# Designing a minibinder for Immunity protein 50

The target is Immunity protein 50 of polymorphic toxin system.

Target sequence: MDNIQLQSKTKALKGSVEAYWFENENIGLEKTLFHRISIPLAAFDSSLDYEKQSVETEIFLDWYKLDLSYPDDLDGLNLKHASYPDAEGSVYVGSAHNWCDVKRLVISKNYDASFSVVGEVFIEFENEGVAKNEIFKFETNIEFIKA

Starting binder sequence: MKIEPEDKSKAFDVLKLLYEKYGPDPTKEELEKLMDELNLTENERHASQFIFRRLGKKYFGKR

All structures and binding effects described here are computed predictions; none has been measured.

## Variant 1

What happens when the binder changes Met1 to Trp in its opening loop and Lys16 to Gln in helix 1?

Prediction: Predicted affinity falls, so the starting binder remains the working design. Met1 rests against target Tyr92 and His97, while Lys16 hydrogen-bonds to target Asn26. The variant has no reliable pose, and either replacement could be responsible.

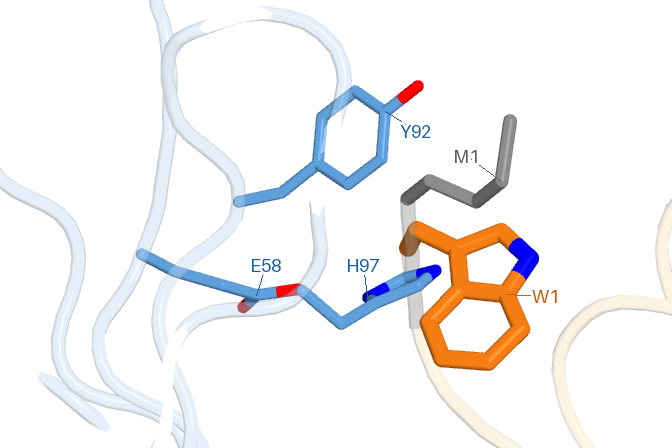
Met1 to Trp near target Glu58, Tyr92 and His97, with the old side chain gray, the new one orange and target residues blue. The close-ups each come from a single predicted structure, whose polar contacts are dashed; the text goes by what most predictions agree on, which may be fewer bonds.

## Variant 2

How does Glu42 to Arg in binder helix 3 fare?

Prediction: It is predicted to be tolerated. Glu42 only grazes target Tyr92, whereas the longer Arg hydrogen-bonds to it. The added bond brings no clear benefit, and Glu42 stays.

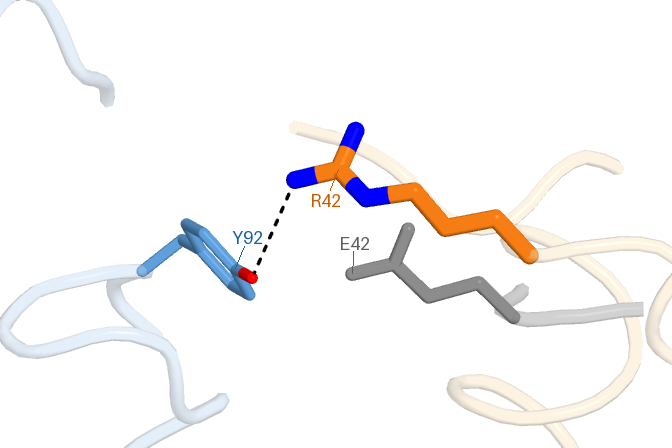
Glu42 to Arg beside target Tyr92.

## Variant 3

What follows from Ile51 to Lys in binder helix 3?

Prediction: Predicted affinity falls, and Ile51 is retained. Ile51 lightly touches target Glu88, so Lys might seem a natural charge partner, but the variant cannot be placed confidently. That slight contact does not explain the loss.

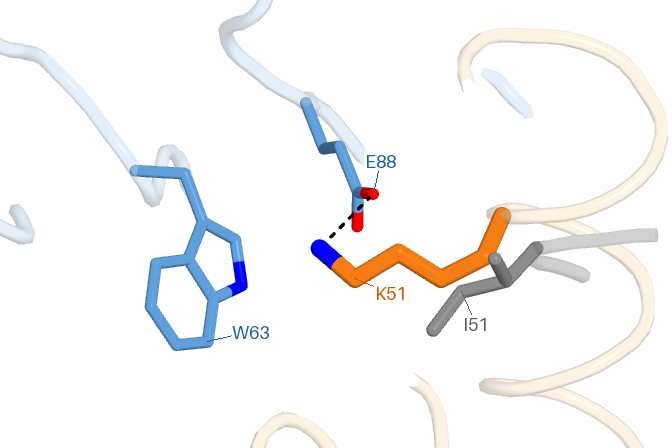
Ile51 to Lys near target Trp63 and Glu88.

## Variant 4

What if the binder takes Lys8 to Thr in helix 1 and Phe50 to Asp in helix 3?

Prediction: The pair is predicted to be damaging and is dropped. Lys8 lies against target Trp63 and forms a salt bridge with Glu88; binder Phe50 covers target Glu88, Ser90, His97 and Trp99. No dependable pose emerges, but Thr cannot keep the bridge, and Asp may repel Glu88.

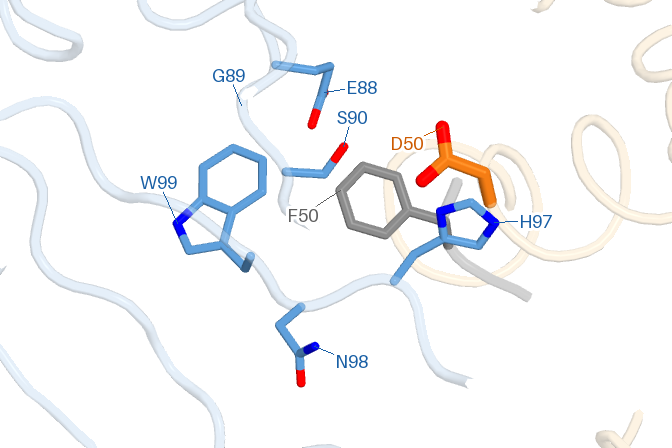
Phe50 to Asp among target Glu88, Ser90, His97 and Trp99.

## Variant 5

How does the binder respond to Ile3 to Met in the opening loop, with Tyr59 to Leu and Phe60 to Leu in helix 4?

Prediction: Predicted affinity falls, leaving the working design unchanged. Ile3 contacts target His97, and both aromatic rings lean on target Ile27. Leucines may cover that hydrophobic side chain less well, though the new pose is uncertain and the effects cannot be separated.

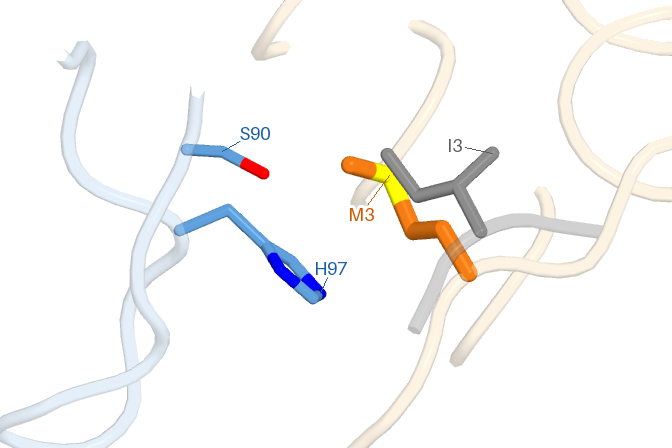
Ile3 to Met near target Ser90 and His97.

## Variant 6

What does Leu55 to His in binder helix 4 do?

Prediction: Predicted affinity holds steady, and Leu55 stays. His turns a marginal contact with target Glu88 into a hydrogen bond, and binder His46 gains contact with target Tyr92. The cost of taking polar groups out of water may offset these gains.

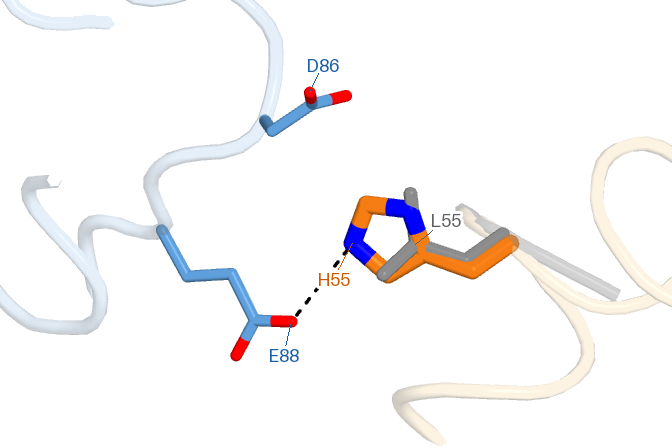
Leu55 to His near target Asp86 and Glu88.

## Variant 7

What is the effect of Glu4 to Gln in the binder's opening loop?

Prediction: The replacement is predicted to be tolerated but is not adopted. A salt bridge with target Arg36 becomes a hydrogen bond, suggesting that a neutral polar partner serves about as well here.

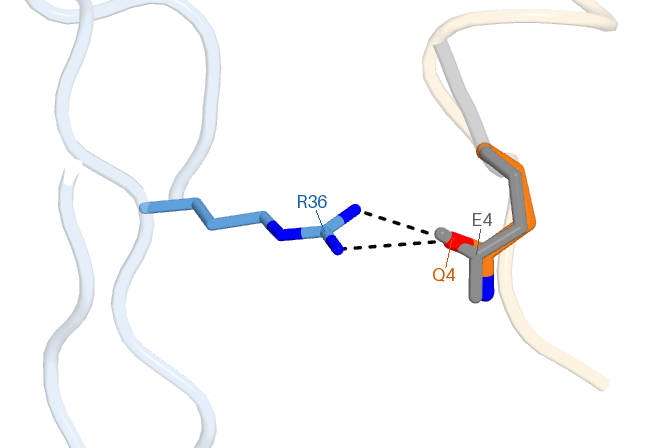
Glu4 to Gln beside target Arg36.

## Variant 8

What comes of Pro24 to Ala in a binder loop, with Phe50 to Pro and Arg53 to Met in helix 3?

Prediction: Predicted affinity rises, and this becomes the working design. Position 24 makes no lasting target contact either way. Pro50 keeps only target His97 among Phe50's partners, and Met53 trades a salt bridge with target Glu128 for faint contact with it and His97.

The pose shifts: binder Lys8 gains packing and a hydrogen bond with target Tyr20, though it nears the like-charged Arg36, and binder Met1 leaves target Tyr92 and His97. The gain may come from this repositioning, but no single replacement can be credited.

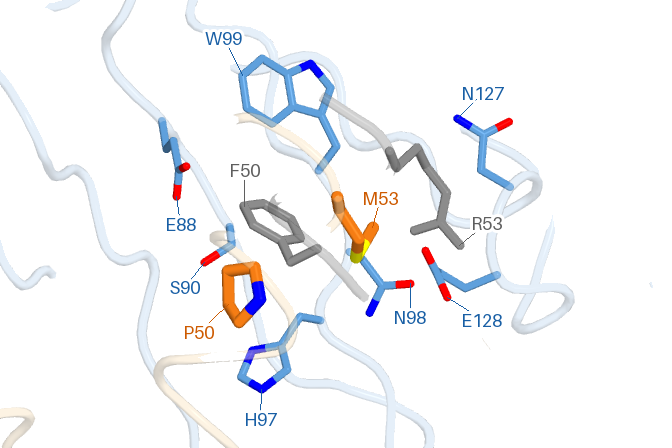
Phe50 to Pro and Arg53 to Met near target Glu88, His97, Trp99 and Glu128.

## Variant 9

How do Lys8 to Tyr in binder helix 1 and Gln49 to His in helix 3 fare?

Prediction: Together they are predicted to be advantageous, and both are kept. Like Lys8, Tyr8 nestles against target Tyr20, Phe22 and Trp63. It gives up a salt bridge with target Asp62 but hydrogen-bonds to both Asp62 and Arg36. A neutral ring with a hydroxyl plausibly suits this aromatic patch while relieving repulsion from Arg36.

His49 still touches target His97 but loses Gln's hydrogen bond. Elsewhere, binder Met53, Arg54 and Leu55 gain contacts with target Trp99, Glu124 and Glu88, respectively. Neither replacement is tested alone.

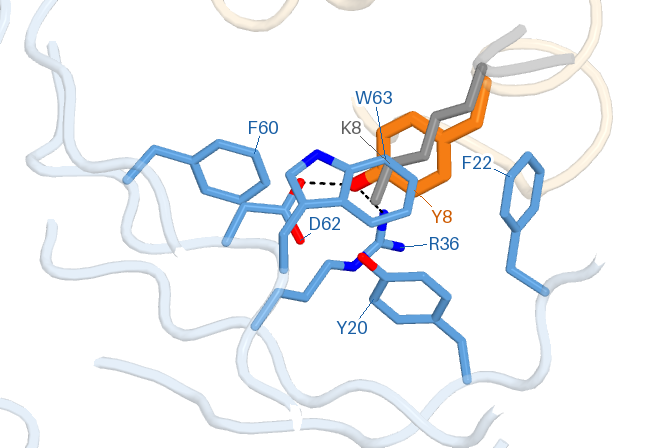
Lys8 to Tyr among target Tyr20, Phe22, Arg36, Asp62 and Trp63.

## Variant 10

What if the binder's opening loop takes Ile3 to Glu and helix 1 takes Pro5 to Trp?

Prediction: Predicted affinity falls sharply, and neither is kept. Ile3 makes a backbone hydrogen bond with target Arg36, and Pro5 brushes target Phe22. The variant lacks a trustworthy pose; added charge or bulk may disturb how this end of the binder lies.

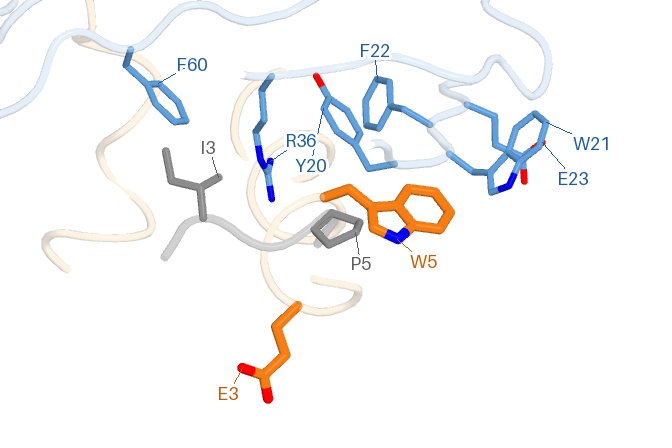
Pro5 to Trp and Ile3 to Glu near target Tyr20, Phe22 and Arg36.

## Variant 11

What does Pro50 to Phe in binder helix 3 do?

Prediction: Predicted affinity rises, and Phe50 rejoins the working design. Where Pro touches target His97, Phe spreads across target Phe60, Asp62, Trp63, Glu88, Gly89 and Ser90, a partly different site from its starting one. The ring probably fills space that Pro leaves empty, and removing Pro may steady the helix.

Binder Met1 gains packing and Glu4 regains its salt bridge with target Arg36, while binder Tyr8 loses target Tyr20 and Arg36. A favorable combination such as variant 8 can thus contain a replacement worth undoing.

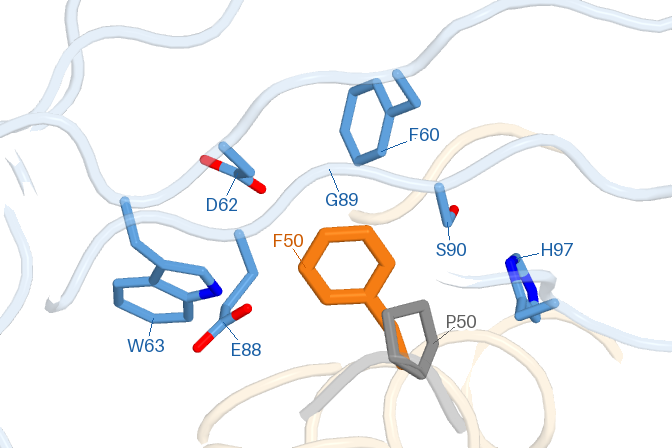
Pro50 to Phe among target Phe60, Trp63, Glu88, Ser90 and His97.

## Variant 12

What follows from Phe12 to Ser in binder helix 1 and Leu55 to Tyr in helix 4?

Prediction: The pair is predicted to be severely damaging and is discarded. Phe12 sits against target Phe22, Asn24, Ile27 and Trp63, and Leu55 against target Trp63 and Glu88. No reliable pose results. Ser probably strips away hydrophobic packing, while Tyr may crowd its neighbors.

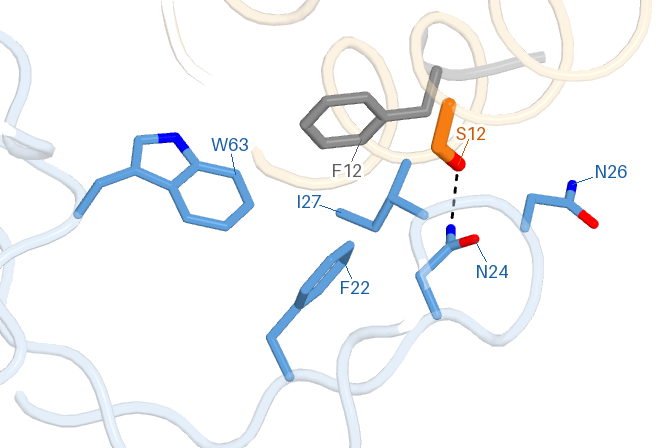
Phe12 to Ser among target Phe22, Asn24, Ile27 and Trp63.

## Variant 13

How does the binder respond to Lys16 to Glu in helix 1 and Phe50 to Gln in helix 3?

Prediction: Predicted affinity falls, so the working design stands. Glu16 loses Lys's hydrogen bond to target Asn26, and binder Asp13 loses its own. Gln50 exchanges broad packing for a hydrogen bond to target Ser90. Losses at either site could outweigh that new bond.

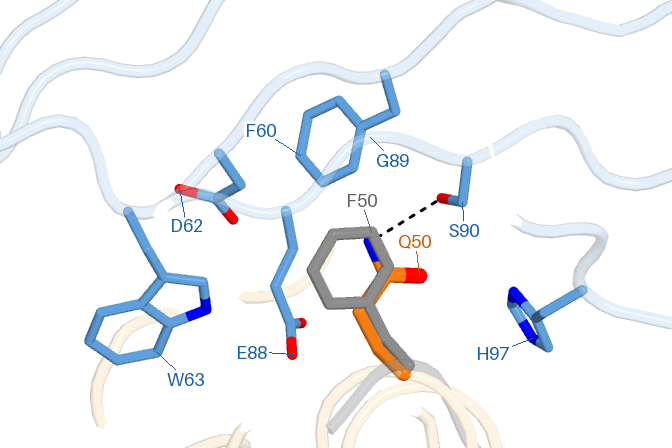
Phe50 to Gln near target Phe60, Trp63, Glu88 and Ser90.

## Variant 14

What comes of Ile3 to Asp in the binder's opening loop, Pro5 to Tyr in helix 1 and Ile51 to Tyr in helix 3?

Prediction: Predicted affinity falls steeply, and all are dropped. In the working design, Ile3 has its backbone bond with target Arg36, Pro5 rests on target Tyr20, and Ile51 skims target Trp63. The new pose is unresolved. As in variant 10, an acid at position 3 accompanies a large ring at 5, making both suspect without isolating either.

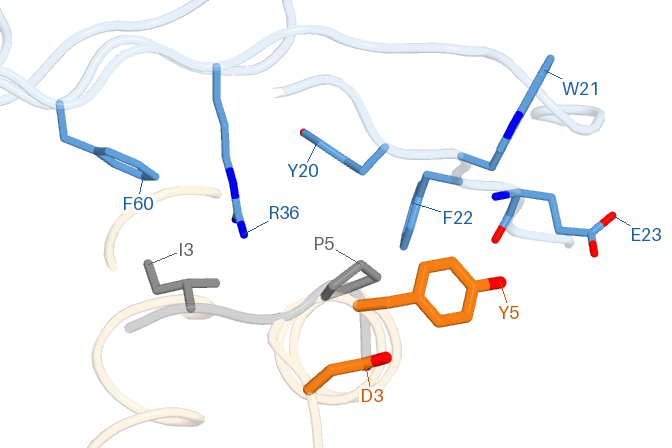
Pro5 to Tyr and Ile3 to Asp, laid onto the earlier design's pose, near target Tyr20, Phe22 and Arg36.

## Variant 15

What happens with His46 to Gln in binder helix 3 and Tyr59 to Ile in helix 4?

Prediction: These replacements are predicted to be highly damaging and are set aside. His46 lies against target Tyr92 and hydrogen-bonds to His97, while binder Tyr59 covers target Ile27. Flat rings may fit these surfaces better, although there is no convincing pose to check.

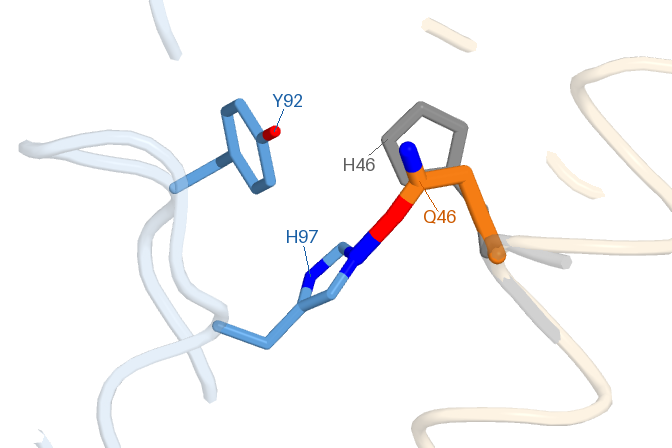
His46 to Gln beside target Tyr92 and His97.

## Variant 16

What is the effect of Ser48 to Ala in binder helix 3?

Prediction: Predicted affinity is essentially unchanged, and Ser48 stays. Neither side chain consistently reaches the target, which fits the outcome, although binder Phe60 gains contact with target Asn26.

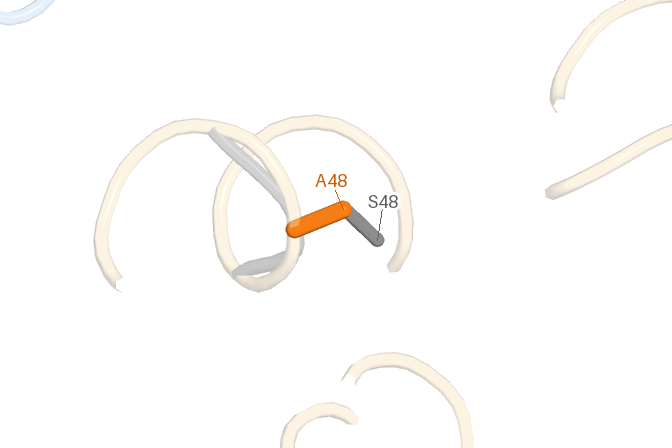
Ser48 to Ala, with no target residue close enough to draw.

## Variant 17

How does Phe60 to Pro in binder helix 4 fare?

Prediction: It is predicted to be damaging, so Phe60 remains. Pro loses the ring's contact with target Ile27, and binder Arg54 no longer rests on target Trp99. Both lost packing and distortion of the helix could contribute.

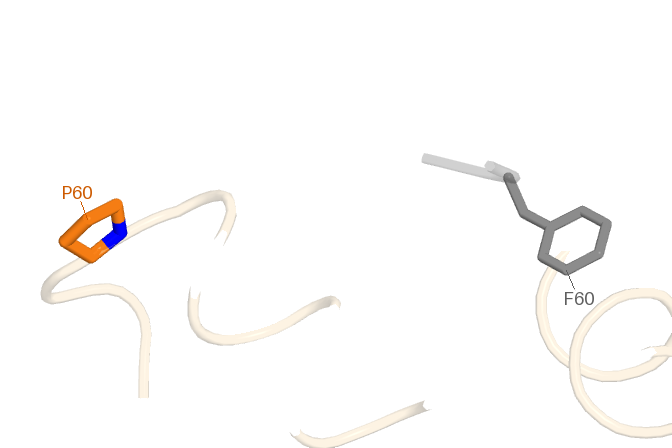
Phe60 to Pro, with the old binder laid onto the new pose and no target residue close enough to draw.

## Variant 18

What if binder helix 1 takes Asp13 to Glu and Leu18 to Phe?

Prediction: Predicted affinity falls, and neither is adopted. Asp13 hydrogen-bonds to target Asn26, which the longer Glu hardly touches, so length may matter even with charge preserved. Position 18 has no stable target contact either way, but Phe could affect the binder's own fold.

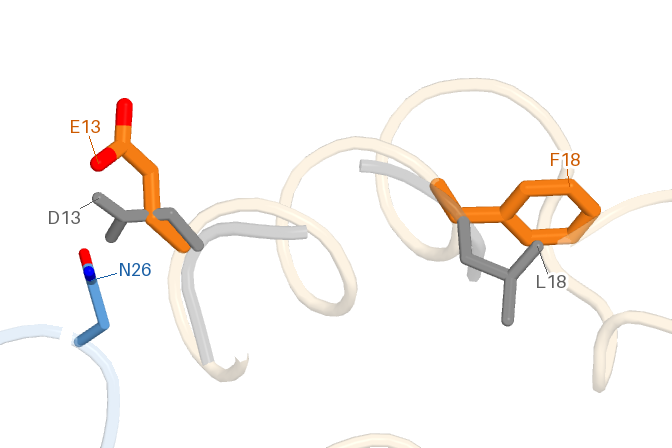
Asp13 to Glu and Leu18 to Phe, shown with target Asn26.

## What this target wants from a binder

The best design is variant 11, with predicted affinity far above the start. It carries Lys8 to Tyr, Pro24 to Ala, Gln49 to His and Arg53 to Met, and its interface is modelled with confidence.

Final sequence: MKIEPEDYSKAFDVLKLLYEKYGADPTKEELEKLMDELNLTENERHASHFIFMRLGKKYFGKR

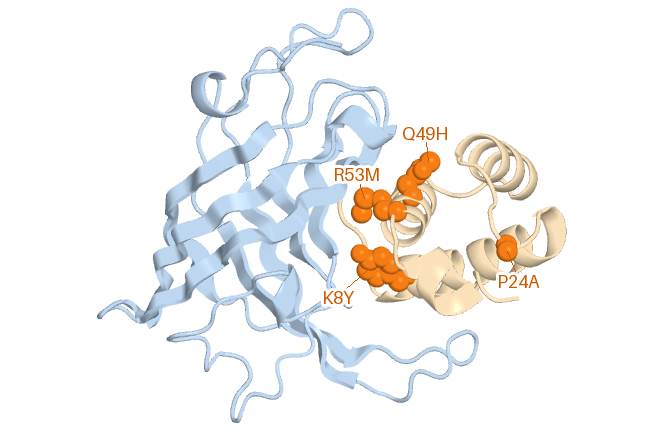
The final complex, with the target pale blue, the binder pale orange and side chains that differ from the start as orange spheres.

The predictions favor aromatic binder residues around target Trp63: Tyr8, Phe12 and Phe50, with Phe50 the most directly supported. They also favor rings at binder positions 59 and 60 against target Ile27, and His46 against target Tyr92 and His97. Binder Met53 and Leu55 add nonpolar contact with target Trp99 and Trp63, respectively.

Among the binder's polar residues, short Asp13 and long Lys16 are the favored hydrogen-bond partners for target Asn26. Position 4, facing target Arg36, accepts Glu or Gln in the starting design.

The predictions argue against Lys at binder position 51 and Pro at 60, and prefer Phe to Pro at 50. On the weaker evidence of combined replacements, they also discourage acids at 3, bulky rings at 5, and polar side chains in place of Phe12 or Phe50.